User: The target is a DUF1508 domain-containing protein.

Target sequence: MLPIEEGINMAGKFEIYKDKKGEFRFRLKASNGQIILASEGYKTKQSCNNGITSVMKNAGSEKSFVTKETKTGSRFNMISRNKQVIGTSQTYKSKASRNNGIASVGRNAPGAKIDDTTA

Starting minibinder: QRKLSDQEAFNIMMRLIDSGNSTKAELAAAARELAREYGVDADRIEREYSKLDRGSRESAIDVLAYYVDKIAELAAKQ

In silico complex, binder last:
């Protein structure tokens, strides 16, 4: 039995950072510290925060994920409402593991704290 | 030759992105350097990639993910 209401924290953390070219990026980390979604680069912090908000709002919707199958494995991109790629996952060895990764984004993104390391 | 686990491959991908490689050309160049490190033929990977019909909307991250994943696959077979 999993008593979710008794303080099991399934929420993860978004980290905002600047890459070496000065573009803003975010990562979603699961509660176990694993990076489960890595964003595209944004020229402004506001665009980066809009991307985080989009992940938080849409992570529970299957329509927000596009799966990619290759000879090397299975991964997903998360997309915005206008079909722009917000972020990408690692490559999983199986579709089942990829689907668990999608579910992990859905469990970790809503309510996640934002750690803005550029502030 | 050294193996790359899926998590190690993803961490390497994140490091290359974080160093400011943002265009497809920059990411491909970084991926070629990685291929050399693992003793993998980068020209083979590039030729195989160029034969795929991936469309014009493919992101730079998709290019990098393909290369890193292929490097991991080929390194494991050596």
């Amino acid at each position: 039995m999993l008593p979710i209401e008794e303080g099991i924290n399934m929420a993860g953390k978004f980290e905002i950072y600047k890459d070496k070219k000065g573009e803003f990026r975010f990562r979603l980390k699961a509660s176990n510290g694993q990076i489960i979604l890595a964003s595209e680069g944004y020229k402004t912090k506001q665009s980066c925060n809009n991307g985080i908000t989009s992940v938080m709002k849409n992570a529970g919707s299957e329509k927000s994920f596009v799966t990619k199958e290759t000879k090397t494995g299975s991964r997903f991109n998360m997309i915005s409402r206008n079909k722009q790629v917000i972020g990408t996952s690692q490559t999983y060895k199986s579709k089942a593991s990829r689907n668990n990764g999608i579910a992990s984004v859905g469990r970790n993104a809503p309510g996640a704290k934002i750690d803005d390391t550029t502030a | 030759q050294r193996k790359l686990s899926d998590q190690e491959a993803f961490n390497i991908m994140m490091r290359l992105i974080d160093s400011g490689n943002s265009t497809k050309a920059e990411l491909a160049a970084a991926a070629r350097e990685l291929a050399r490190e693992y003793g993998v033929d980068a020209d083979r990977i590039e030729r195989e990639y160029s034969k795929l019909d991936r469309g014009s909307r493919e992101s730079a991250i998709d290019v990098l993910a393909y290369y890193v994943d292929k490097i991991a696959e080929l390194a494991a077979k050596q």

All structures and binding outcomes here are computed rather than measured.

The first candidate is Q7H, where binder Gln7 hydrogen-bonds to target Gln34. If built, would it beat the starting design, our reference?

Reply: Probably not; they are predicted to be even. His7 finds no lasting partner, so the hydrogen bond seems dispensable.

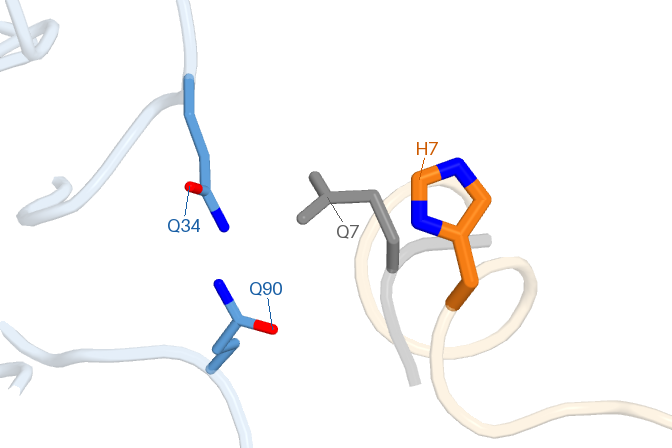
Q7H near target Gln34 and Gln90, with the old side chain gray, the new one orange and target residues blue. Here and below, any dashes link polar atoms that lie close in one sampled model; some don't hold up in repeat predictions, and the text doesn't count them.

User: Binder Asp18, in helix 1, hydrogen-bonds to target Tyr17, pairs backbones with Lys20 and forms a salt bridge with Arg27. How does D18L compare with the reference?

Reply: It falls far short in predicted affinity, with no reliable bound arrangement. Leucine lacks the carboxylate that probably anchors this spot.

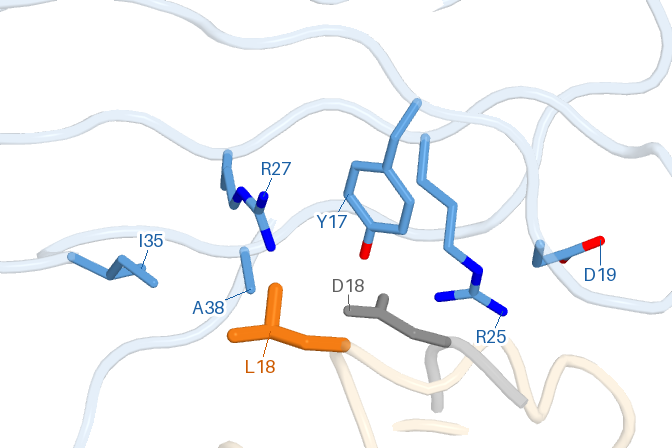
D18L near target Tyr17, Arg25 and Arg27.

User: Binder Glu73, in helix 5, rests against target Thr72. Is E73Q predicted to bind less well than the reference?

Reply: No, comparable binding is expected. Gln73 only grazes target Lys71 and Thr72, suggesting the charge matters little here.

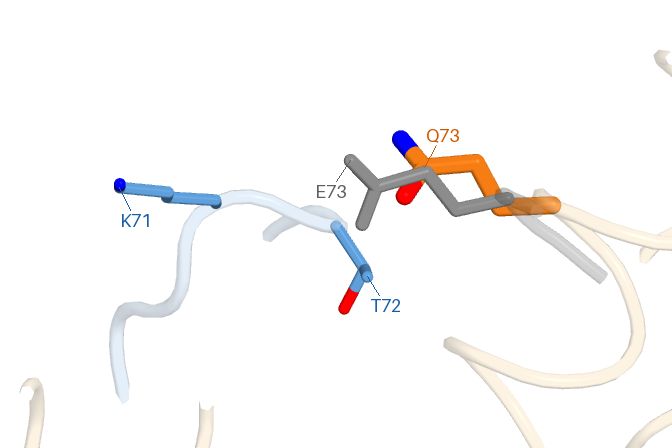
E73Q beside target Lys71 and Thr72.

User: Next, D18L again removes the helix 1 aspartate, while K70S replaces a helix 5 lysine that brushes target Thr72. Does binding go down?

Reply: Yes, predicted binding drops sharply, and placement is uncertain. D18L does that alone, so the effect of K70S is unclear.

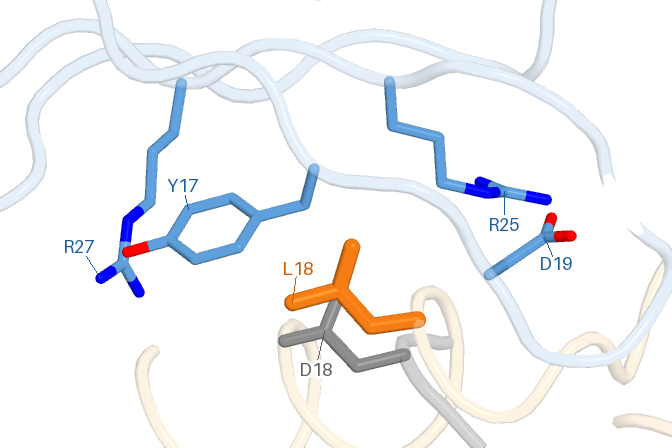
D18L with target Tyr17, Asp19, Arg25 and Arg27.

User: Binder Ile71, in helix 5, has no persistent target contact. Before I order I71E, does it hurt binding?

Reply: Yes, modelled binding suffers greatly, and no dependable pose emerges. Contacts don't explain this; the charge may disrupt the binder's own hydrophobic packing.

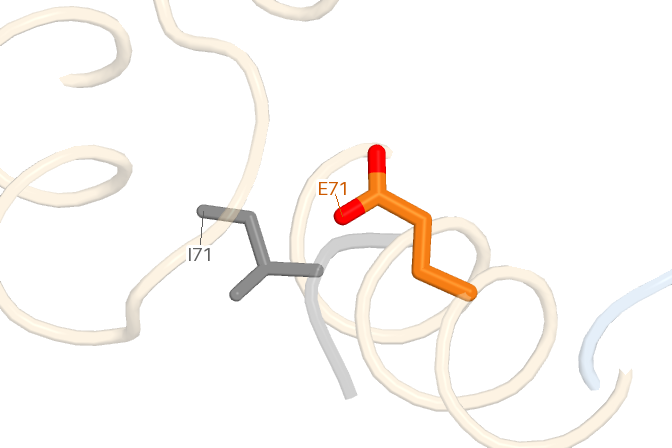
I71E laid onto the earlier design's pose, with no target residue close enough to draw.

User: Briefly, how does Q7E, replacing the glutamine bonded to target Gln34, change binding?

Reply: It leaves predicted binding about as is. Glu7 has no stable target partner, again suggesting a tolerant position.

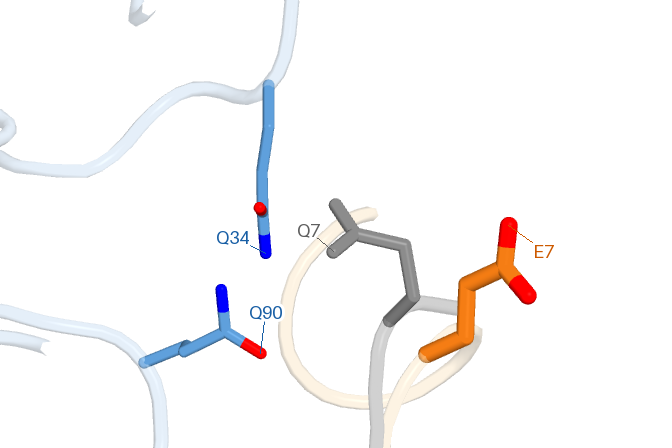
Q7E near target Gln34 and Gln90.

User: Binder Ser19, in helix 1, skims target Lys20. Would an S19N candidate beat the reference?

Reply: Probably not; the predictions are about even. Asn19 lies more fully against that lysine, apparently for little benefit.

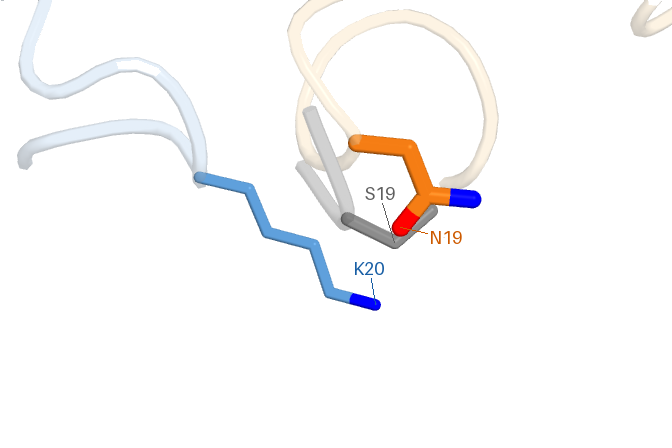
S19N beside target Lys20.

User: D18H replaces the aspartate engaging target Tyr17, Lys20 and Arg27. How does its affinity compare?

Reply: It is predicted to fall short, without a trustworthy pose. Histidine can hydrogen-bond, but like leucine it is bulkier and lacks the negative charge this site seems to prefer.

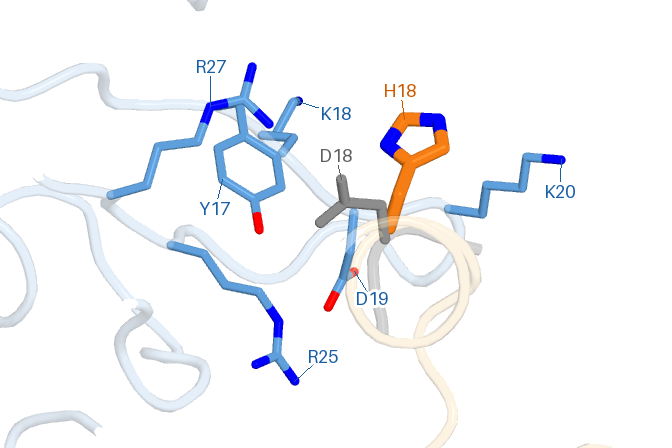
D18H near target Tyr17, Lys20 and Arg27.

User: Binder Asp6, in helix 1, leans on target Lys93. Would one expect D6E to bind less well?

Reply: No, far better binding is expected, and this becomes the reference. Glu6 lies against target Tyr92 and Lys93 and hydrogen-bonds to the latter's backbone, probably thanks to its extra methylene.

The pose also shifts: binder Asp69 meets target Thr70 and hydrogen-bonds to Thr72, while binder Gln7 releases target Gln34. The gain may therefore be spread across the interface.

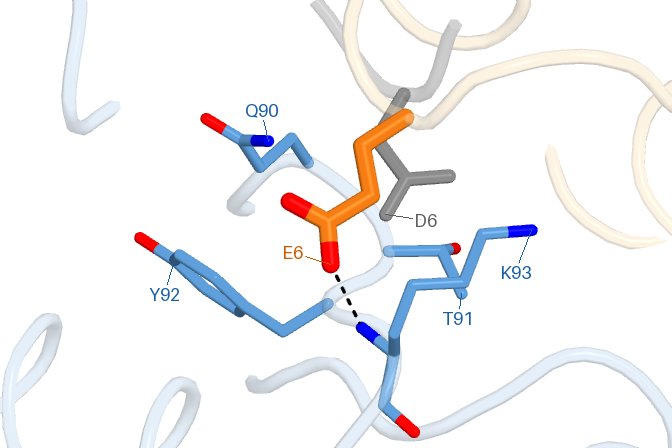
D6E near target Thr91, Tyr92 and Lys93.

User: Binder Ile61, in helix 5, sits against target Glu40 and Thr88. With D6E retained, does I61L lower binding?

Reply: Yes, computed binding goes down. Leu61 keeps both neighbors and adds target Gly87, but binder Glu73 loses a salt bridge to target Lys71, which might outweigh the added packing.

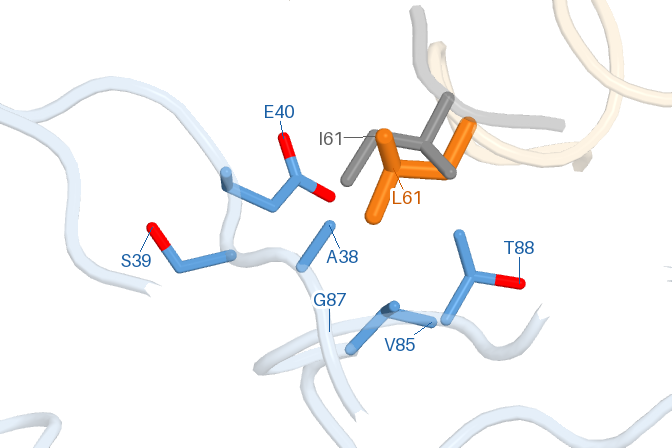
I61L near target Glu40, Gly87 and Thr88.

User: I61R replaces that same isoleucine, and D62Q replaces an aspartate that salt-bridges target Arg75 and hydrogen-bonds to Asn77. Before I order the pair, does it hurt?

Reply: Yes, predicted binding suffers badly, leaving no convincing pose. Adding positive charge and removing negative charge near target Arg75 could be unfavorable, though neither substitution is isolated.

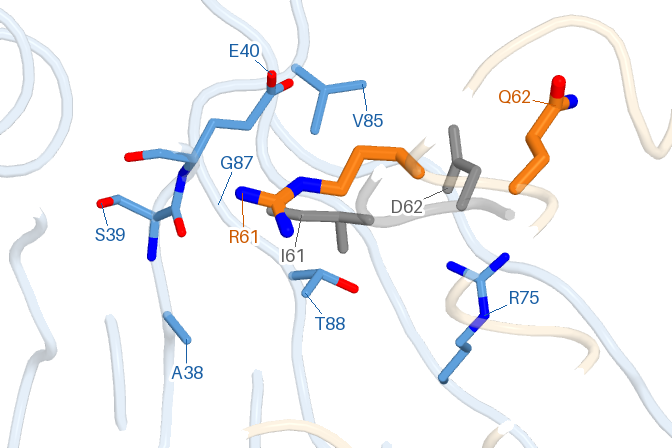
I61R and D62Q near target Glu40, Arg75 and Thr88.

User: In helix 1, binder Phe10 contacts target Ile35 and Gln90, and binder Ile17 contacts target Arg25. Briefly, what do F10Y and I17S do together?

Reply: They severely erode predicted binding. Tyr10 keeps its neighbors and adds target Ser89, while Ser17 hydrogen-bonds to target Arg25. Burying a hydroxyl or losing isoleucine's nonpolar packing could be costly, but the two effects cannot be separated.

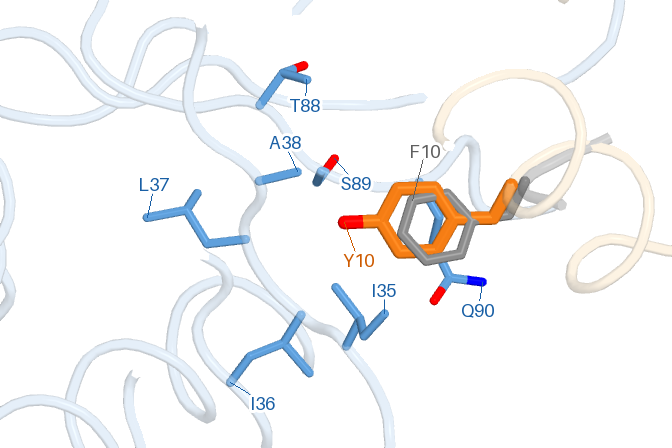
F10Y near target Ile35, Ser89 and Gln90.

User: A9M changes a helix 1 alanine with no regular target contact, and I61L changes the isoleucine against target Glu40 and Thr88. Would this combination beat the reference?

Reply: Most likely, yes; predicted binding improves, and both substitutions carry forward. Met9 reaches target Thr72 and Thr91, and Leu61 again adds target Gly87. Since I61L alone fares worse, methionine probably drives the gain by filling space alanine cannot.

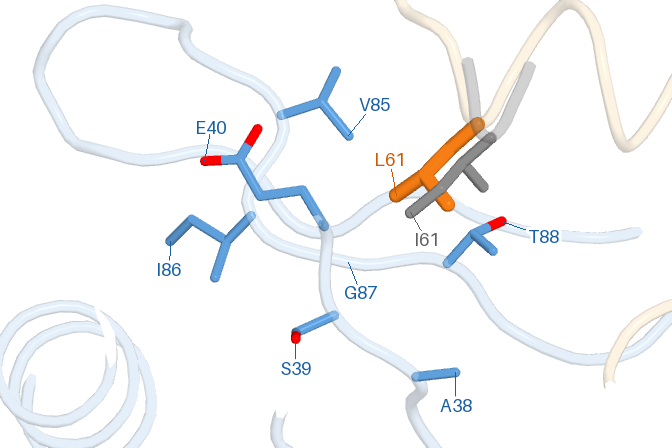
I61L near target Glu40, Val85, Gly87 and Thr88.

User: Binder Lys3, in a loop, has no consistent target partner. How does K3E compare with the new reference?

Reply: It outperforms it in predicted affinity and is kept. Glu3 forms a salt bridge with target Lys93, plausibly turning repulsion into attraction.

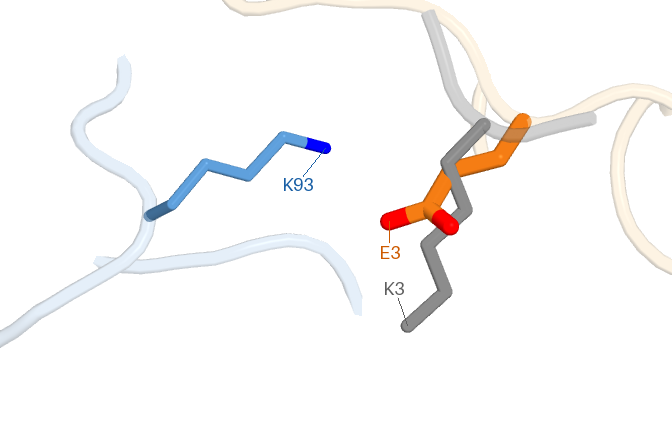
K3E beside target Lys93.

User: E6W replaces the glutamate holding target Tyr92 and Lys93, and A60N replaces a helix 5 alanine without sustained target contact. Is a candidate with both predicted to bind less well?

Reply: Yes, predicted binding is weaker. Trp6 covers target Thr91, Tyr92 and Lys93, while Asn60 stays unengaged. Binder residues 4 and 6 lose their hydrogen bonds to target Lys93, a possible cause, although A60N may contribute.

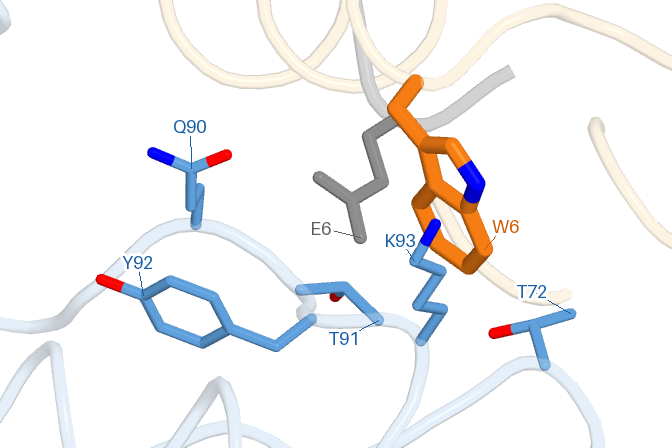
E6W near target Thr91, Tyr92 and Lys93.

User: Binder Leu61 now nestles among target Ser39, Glu40, Val85, Gly87 and Thr88. Does binding go down after L61F?

Reply: Yes, it is predicted to go down. Phe61 keeps those neighbors, but binder Met9 and Ala72 lose target Thr72, despite new salt bridges elsewhere. The larger ring may alter how the binder sits.

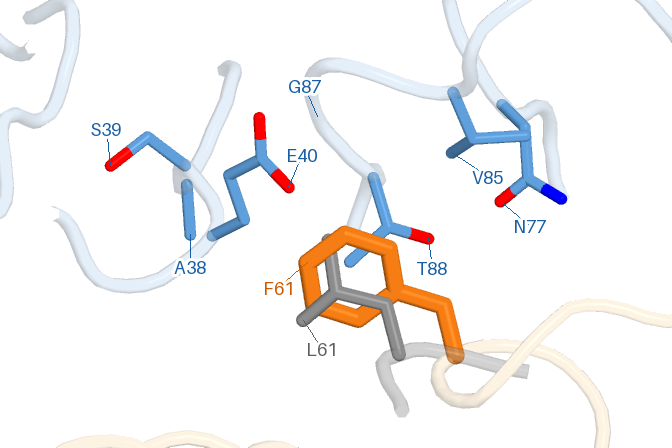
L61F near target Ser39, Glu40, Val85 and Thr88.

User: Binder Gly20, in a loop, lightly touches target Asp19, Lys20, Lys21 and Arg25. How does G20Q change binding?

Reply: It erodes modelled binding. Gln20 grazes only target Lys20 and Lys21, and binder Met9 trades target Thr72 for Lys93. The loop may need glycine's backbone flexibility.

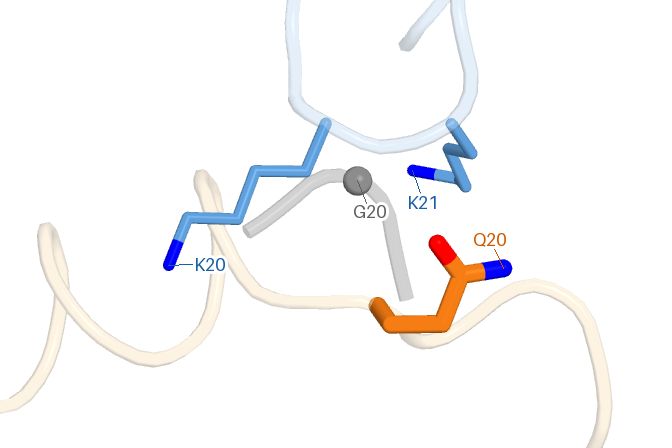
G20Q near target Lys20 and Lys21, with the old binder laid onto the new pose.

User: Which candidate is best overall?

Reply: The one carrying K3E, D6E, A9M and I61L, which is predicted to bind far better than the start, with a confidently modelled interface.

Final sequence: QRELSEQEMFNIMMRLIDSGNSTKAELAAAARELAREYGVDADRIEREYSKLDRGSRESALDVLAYYVDKIAELAAKQ

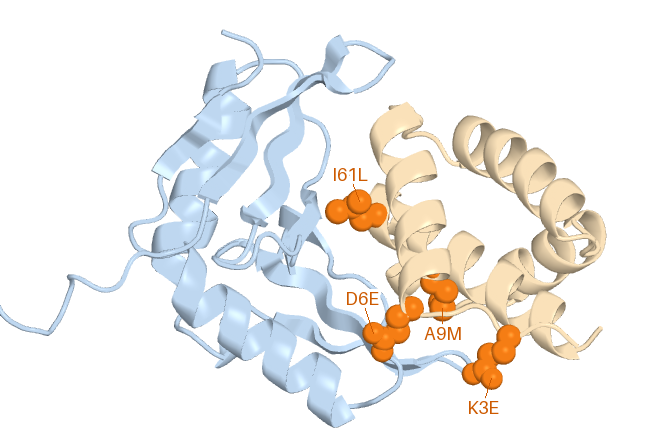
The final complex, with the target pale blue, the binder pale orange and side chains differing from the start as orange spheres.

User: What does this target want from a binder?

Reply: The predictions favor well-placed acidic side chains: binder Glu3 and Glu6 at target Lys93, and binder Asp18 by target Tyr17. Binder Asp62 also pairs with target Arg75, though its contribution is not isolated.

They favor nonpolar packing too: binder Met9 against target Thr72 and Thr91, and a medium-sized aliphatic residue at binder position 61, where leucine comes out ahead only alongside Met9. Binder Phe10 and Ile17 appear worth keeping as a pair.

Binder positions 7, 19 and 73 tolerate the polar substitutions tried. The predictions disfavor replacing binder Asp18, enlarging Gly20 to glutamine, putting an acid at Ile71 or fitting phenylalanine at position 61. Candidates carrying Trp6 or Arg61 also fall short, though each has a second substitution.